# Recognition of FtsZ by a designed minibinder

FtsZ is the tubulin-like protein that forms the ring at which bacteria divide. The site considered here combines an exposed β-strand, the helix beside it and several surrounding loops. The binder has 67 residues, and its second strand pairs with the target's strand. All structures and changes in binding described here are computed predictions, not experimental observations.

Target sequence: MSEFSVEEAQHNKGAKIKVIGCGGGGGNMINHMVKMGLNDLDLIVANTDAQAISNSLAKTKIQLGEKKTKGLGAGMLPEVGAESARESFEEVKASLSQSDIVFIASGFGGGTGTGATPVIAQAAKEIGALTVSVVTMPFTFEGKQRKKLAEAGLLELKKESDSILVIQNEKLLSIIDKKAGIKDAFKLVDDILARAVKGMTSILLDNGDINVDFADVRTIMGHRGLALMGVGSASGENAIEEALTNAMESPLLDGMDIKGAKGVILHFKTSSNCSLFEISAAANSIQEVVDENAKIIFGTTTDDTMEDRVEVTIIATGFEDKTQENEKTHNENAPKKNPYLNLKKVSGGYDEEIMNQLETPTWYRRQMD

Starting binder sequence: HRLRVEAKNLTIEEVPEVLERLDEELRESGRSRRESVTMVLDKANNRARLDVEVVDDDDRRRRRRRR

Co-folded model of the target and the binder:
Amino acid sequence: MSEFSVEEAQHNKGAKIKVIGCGGGGGNMINHMVKMGLNDLDLIVANTDAQAISNSLAKTKIQLGEKKTKGLGAGMLPEVGAESARESFEEVKASLSQSDIVFIASGFGGGTGTGATPVIAQAAKEIGALTVSVVTMPFTFEGKQRKKLAEAGLLELKKESDSILVIQNEKLLSIIDKKAGIKDAFKLVDDILARAVKGMTSILLDNGDINVDFADVRTIMGHRGLALMGVGSASGENAIEEALTNAMESPLLDGMDIKGAKGVILHFKTSSNCSLFEISAAANSIQEVVDENAKIIFGTTTDDTMEDRVEVTIIATGFEDKTQENEKTHNENAPKKNPYLNLKKVSGGYDEEIMNQLETPTWYRRQMD
Amino acid sequence: HRLRVEAKNLTIEEVPEVLERLDEELRESGRSRRESVTMVLDKANNRARLDVEVVDDDDRRRRRRRR
């Protein structure tokens, strides 16, 4: 029998975590976290849209690119978002100073989120923080131009962020109620973004300080490359096992088998009625299916309003990069000042995806930017 | 009142037994409520750490005097 000890819980004095939401999608996720009562976290919003900043619930607000945009947003142009973030680079660095981990949340496909997020990640890297980005890729119905912009932004983000959790919005359509509208789809996007960040921060934090050994977090989240997320829920007598199975089979994992993951974060939200034995059985199920050398961080949050319902979030990192190596080396040989110039050569450049149309709802423009 | 139960240097195979024992102790005490469980499984080295946070309910101390 290995040793264990009991002691009065104390605040860890180690690592400090900051969460910054970039653009409309990132800002909506930050507002959601504030409403969830996560005010003890250092929550930051960064945006080019002055009205969105004014309405934000975050205590720390960064107006990106006041001179470049005059507070009117990036106009769905990632290069404007990037220039705006560069204009405000020192303010961004100051807001992230003294952090050990920075989470960056953003929706890709528009101007601010797509363009500014890589610049913000660069700021976090310059202060020496472990940088974890959580980004969404646009729905197919938003059009091919938005997808191309998002993909270009993701390539830029890979240069700066230690780990990138990519959420494919299109995959959410397979788990949404068939009666749901487009607005409900974007609410689900906001919820999934928040669950990703909450799942990681709740395992790591007690009152804004890292509760778990930071070296373990750095190992799991320090695998450069893409991370994948799965979510699942269930109720009833086998809720934990069923929720875990649903999370492992989640469309968000994009058919990837977690067997190849070298790092896994697993979070359960349960009532206090859930036994530790049931939790242990779930942990054993995961450790048997992942890589034989994997490291797994497993955590729970107790919420008695759950009753017999269980929610599971799984985040997997460190997949082997087998067939995509050629894409990475292609970018190193070309100097690029504006990675989006070739995308603008779609010289019908104002195709239907550029949102100058008066019919676009205000909530949608804010969400996308 | 928050208490922290920590177990280090476990093997992965030992984790279920330790958690079961802790779960029984928490139920029998009736005094403490589990707030969170965190564990780290390092498969490469067959090592585990366990950290369970509990909240001590002072109102239940009166009932425990029967034991």

## 1. L10M, D42L, A44G and E53I

This variant is predicted to bind worse than the starting design, which is retained. Binder Met10 and Leu42 keep their predecessors' contacts with target Ser2 and Lys295. Gly44 exchanges packing against target Asn293 for a backbone hydrogen bond to Glu292, while binder Lys43 stops packing against target Ala294. The more flexible loop may fit less snugly, although no edit is tested alone.

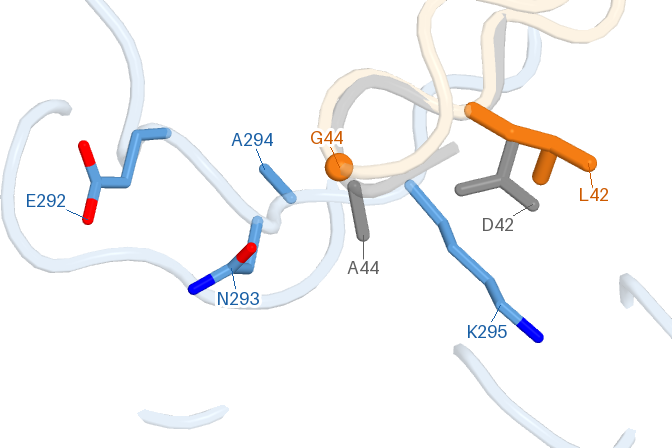
A44G and D42L near target Glu292 to Lys295, with old side chains in gray, new ones in orange and target residues in blue. Here and below, any dashes link polar atoms that lie close in one sampled model; a bond that most other predictions lack is treated as absent in the text.

## 2. P16L, E24Y, R31G and R33F

These edits are computed to be favorable, and all four are carried forward. In the binder's helix, Pro16 only grazes target Ser280, whereas Leu16 packs against Ser280 and Asn284 and hydrogen-bonds to Ser280 through its backbone. Binder Glu20 and Asp23 also gain hydrogen bonds to the target helix.

Binder positions 24 and 31 have no steady target contact before or after, and Phe33 gives up a salt bridge to target Asp304. Better seating of the two helices plausibly outweighs that loss.

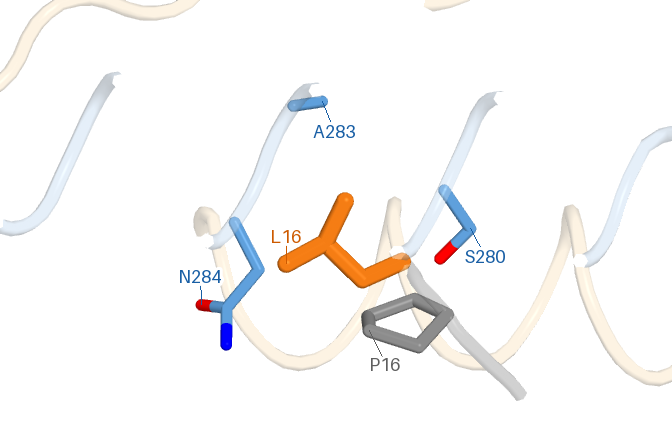
P16L beside target Ser280, Ala283 and Asn284.

## 3. R4K, E6L, D23G and M39L

The combination is predicted to be severely damaging and is discarded. No reliable bound arrangement emerges, so only the former contacts can be described. Binder Arg4 and Glu6 pair with the target's N-terminal segment, Asp23 hydrogen-bonds to the backbone of target Leu276 and Phe277, and Met39 lies against target Phe298. Glycine cannot supply aspartate's side-chain bonds and tends to destabilize helices, making D23G one possible cause.

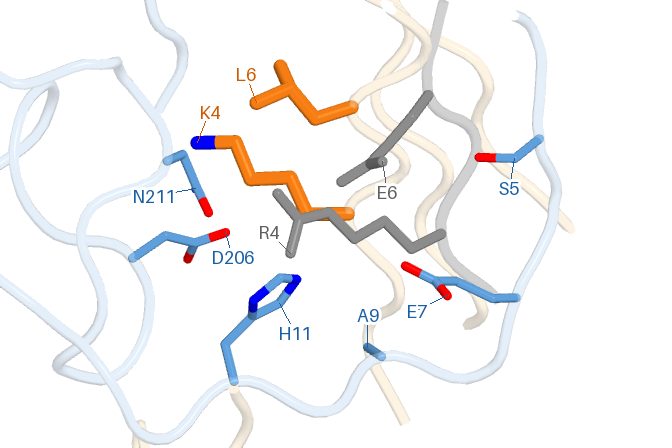
R4K and E6L, laid onto the earlier design's pose, near target Ser5, Glu7, Ala9 and Asn211.

## 4. R34D and S36T

Predicted binding is essentially unchanged, and the pair is not adopted. At the start of the binder's second strand, Arg34 hydrogen-bonds to target Thr270, Ser271, Cys274 and Thr302; the shorter Asp34 merely brushes Ser272. Binder position 36 remains in faint contact with target Thr300. Arginine's network appears dispensable here, perhaps because binder Leu19, Glu20 and Glu35 gain packing against the target helix.

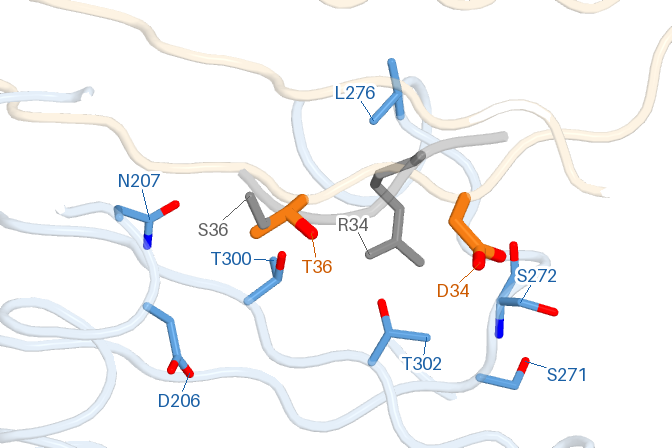
R34D and S36T near target Ser271, Ser272, Thr300 and Thr302.

## 5. R4T, E6A, L16A and L41Y

The set is predicted to be tolerated, without advantage, and is left behind. Binder Thr4 and Ala6 release the target's N-terminal segment, and Ala16 hardly reaches target Ser280. On the second strand, Tyr41 preserves leucine's backbone bond and packing with target Ile296, but touches Gln287 instead of Phe298. Binder Phe33 and Glu35 gain hydrogen bonds to target Asn273, which may offset the losses.

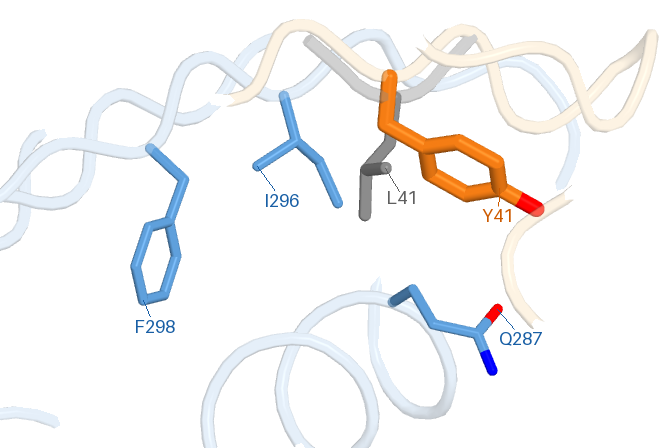
L41Y among target Gln287, Ile296 and Phe298.

## 6. E20Q and L41A

With these two edits, predicted binding becomes much worse, and neither is kept. Binder Gln20 still rests on target Phe277 but lacks glutamate's hydrogen bond to Ser280. Ala41 retains the backbone bond to target Ile296 while losing leucine's packing against Ile296 and Phe298. Strand pairing alone thus seems insufficient: a methyl group probably leaves this hydrophobic patch underfilled, though the lost helix bond may share the cost.

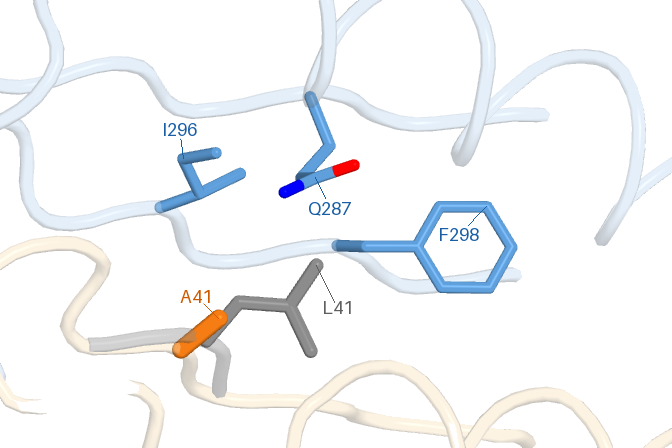
L41A beside target Gln287, Ile296 and Phe298.

## 7. I12S, L16V, D23L and E53S

This variant is computed to be strongly unfavorable and is set aside. Its position on the target cannot be modelled with confidence. The edits replace binder Ile12, Leu16 and Asp23, which all meet the target helix, along with the peripheral Glu53. Like glycine earlier, leucine cannot reproduce Asp23's hydrogen bonds to the target backbone. The parallel suggests that aspartate matters, without isolating its effect.

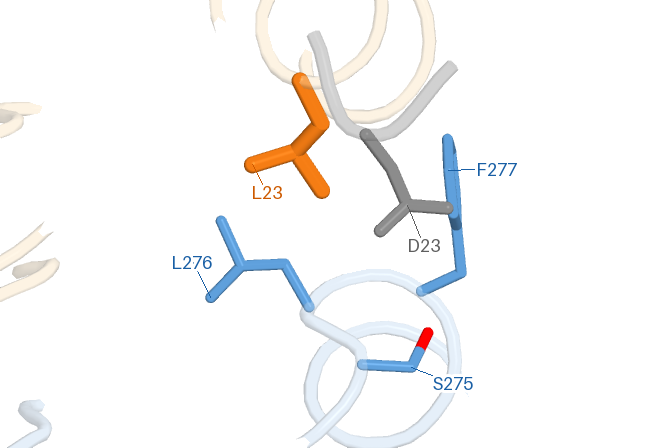
D23L near target Ser275, Leu276 and Phe277.

## 8. T38F and K43L

The pair is predicted to be advantageous and joins the best design so far. On the binder's second strand, Thr38 packs only against target Val212, while Phe38 reaches Ile203, Ile210, Val212 and Ile297. An aromatic ring is well suited to such a hydrophobic cluster.

In the following loop, Leu43 forfeits lysine's hydrogen bonds to the backbone of target Gln287, Val290 and Asp291, but keeps its packing and adds Ile296. Greater nonpolar burial probably explains the gain, to which either edit may contribute.

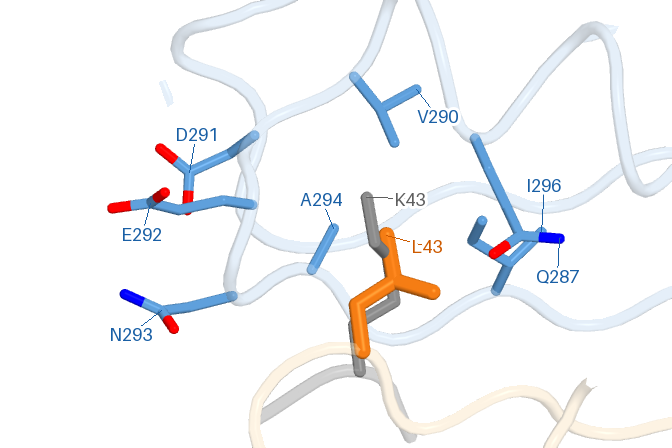
K43L among target Gln287 and Val290 to Ala294, with Ile296 alongside.

## 9. L10I, L16A, F38L and M39L

A drop in binding is predicted, so the edits are dropped. Binder Leu38 holds target Ile210 and Val212 but no longer reaches Ile203 or Ile297. Ala16 loses packing against the target helix, and binder Glu20 lets go of target Ser280. Leu39 reproduces methionine's contacts, and Ile10 only skims target Ser2. Since L16A appeared in a tolerated variant, incomplete filling at position 38 is a reasonable suspect.

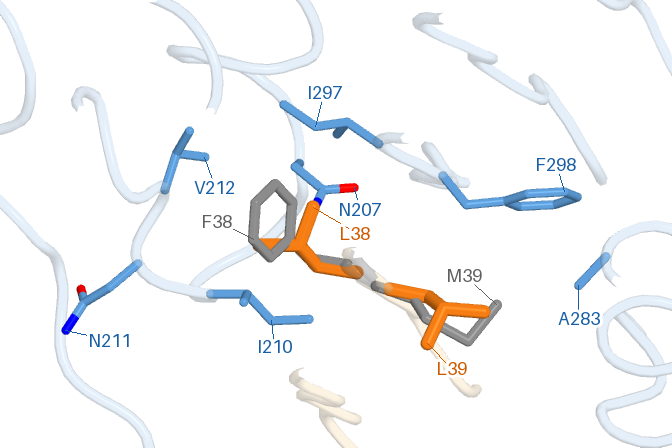
F38L and M39L near target Ile210, Val212, Ile297 and Phe298.

## 10. S32D and S36T

These edits are computed to be roughly neutral and are not retained. Both replace serines that scarcely touch the target. Binder Asp32 gains a hydrogen bond to target Asn273, and Thr36 packs against Asn207 and Ile210. Binder Arg34 meanwhile loses its salt bridge to target Asp304, so the gains and loss may cancel.

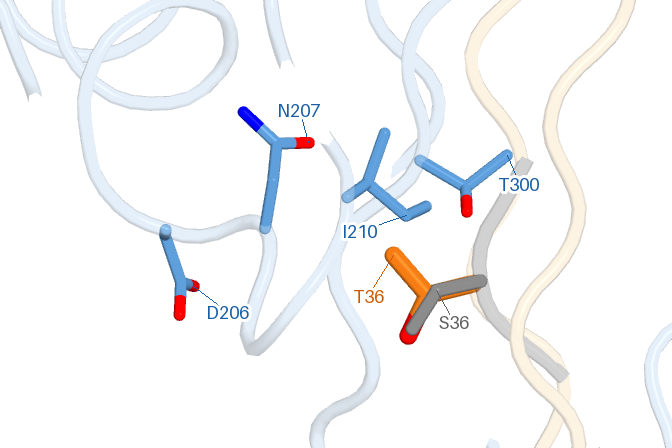
S36T near target Asp206, Asn207, Ile210 and Thr300.

## 11. L19A, L26S, F33Y and D51S

The resulting variant is predicted to bind far worse and is rejected. Binder Leu19 spans target Leu276, Ile279 and Ser280, but Ala19 reaches only Leu276. Ser26 and Ser51 lose contact with target Leu276 and Ile210, respectively, and Tyr33 lacks Phe33's backbone bonds to target Asn273. The binder shifts on the site, possibly because smaller side chains no longer brace its helix.

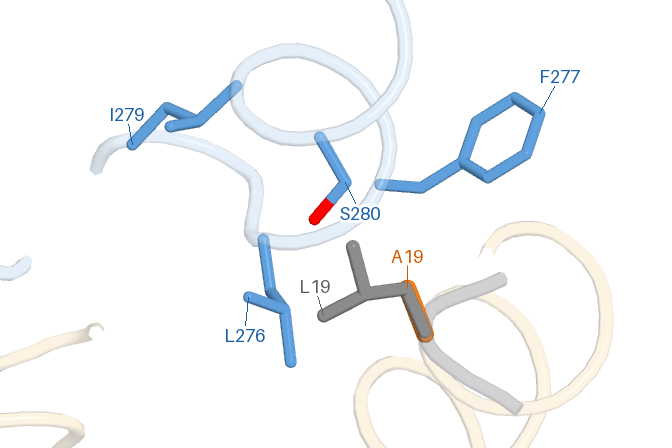
L19A facing target Leu276, Phe277, Ile279 and Ser280.

## 12. E35I and R49K

Both edits together are predicted to be tolerated, leaving the best design so far unchanged. Binder Ile35 gives up glutamate's hydrogen bonds to target Asn273 and Cys274, yet still packs against Leu276 and bonds to Thr302 through its backbone. On the third strand, Lys49 preserves arginine's salt bridges to target Asp213 and Asp216, suggesting that either positive side chain serves.

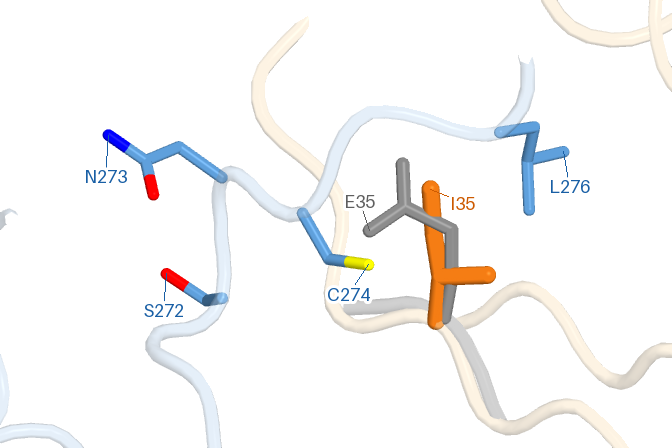
E35I beside target Ser272, Asn273, Cys274 and Leu276.

## 13. L10R, L19M, M39I and L41W

This combination is computed to be unfavorable and is not carried forward. Binder Met19 and Ile39 keep the existing contacts, and position 10 stays clear of the target. Trp41 gains target Ala283 and Asn284 but loses packing against Ile296, while binder Leu16 and Glu20 lose target Ala283 and Phe277. The bulky indole may disturb the neighboring helix, although the contacts do not settle the cause.

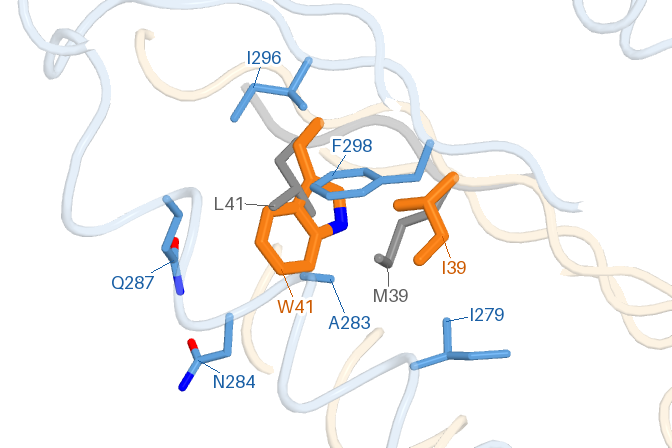
L41W and M39I near target Ala283, Asn284, Gln287, Ile296 and Phe298.

## 14. L22Q, F33L, V40E and A44S

Predicted binding falls sharply, and the variant is discarded. No dependable complex is obtained. Beforehand, binder Leu22 packs against target Leu276, Phe33 pairs with Asn273, Val40 lies against Asp216 and Lys295, and Ala44 touches Asn293. Glutamine puts a polar group at a hydrophobic contact, and glutamate could repel target Asp216; either might be responsible.

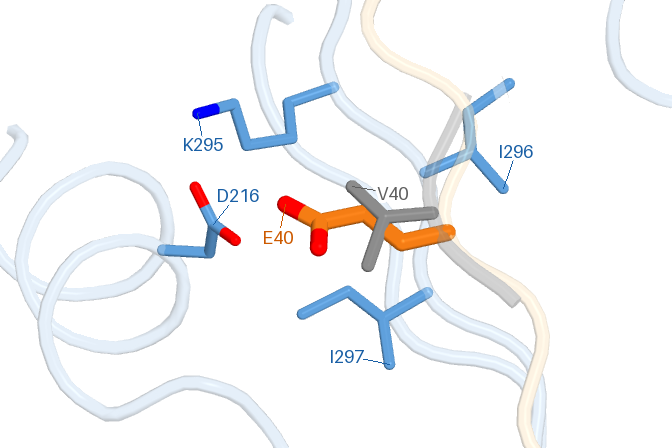
V40E near target Asp216, Lys295, Ile296 and Ile297.

## What FtsZ asks of a binder

The best design overall is variant 8, carrying P16L, E24Y, R31G, R33F, T38F and K43L. It is predicted to bind far better than the start, with a confidently modelled interface.

Final binder sequence: HRLRVEAKNLTIEEVLEVLERLDYELRESGGSFRESVFMVLDLANNRARLDVEVVDDDDRRRRRRRR

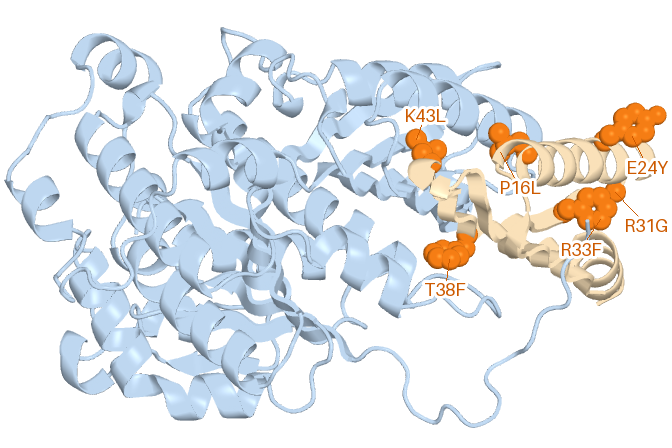
The final complex, with the target in pale blue, the binder in pale orange and side chains that differ from the start as orange spheres.

The predictions favor a binder strand whose Val37, Met39 and Leu41 pair with target Thr300, Phe298 and Ile296, backed by nonpolar packing. The preferred combination has phenylalanine at binder position 38 and leucine at 41 and 43, with tyrosine apparently acceptable at 41. On the binder helix, it places leucines at 16, 19 and 22 against the target helix, with Glu20 and Asp23 supplying hydrogen bonds. A positive side chain at 49 complements target Asp213 and Asp216, while binder positions 32 and 34 to 36 appear permissive.

Because edits come in groups, the cautions are inferences. The predictions disfavor variants that shrink binder residues 19, 38 or 41, put tryptophan at 41, replace Asp23 or Met39, or introduce polar side chains at 22 and 40.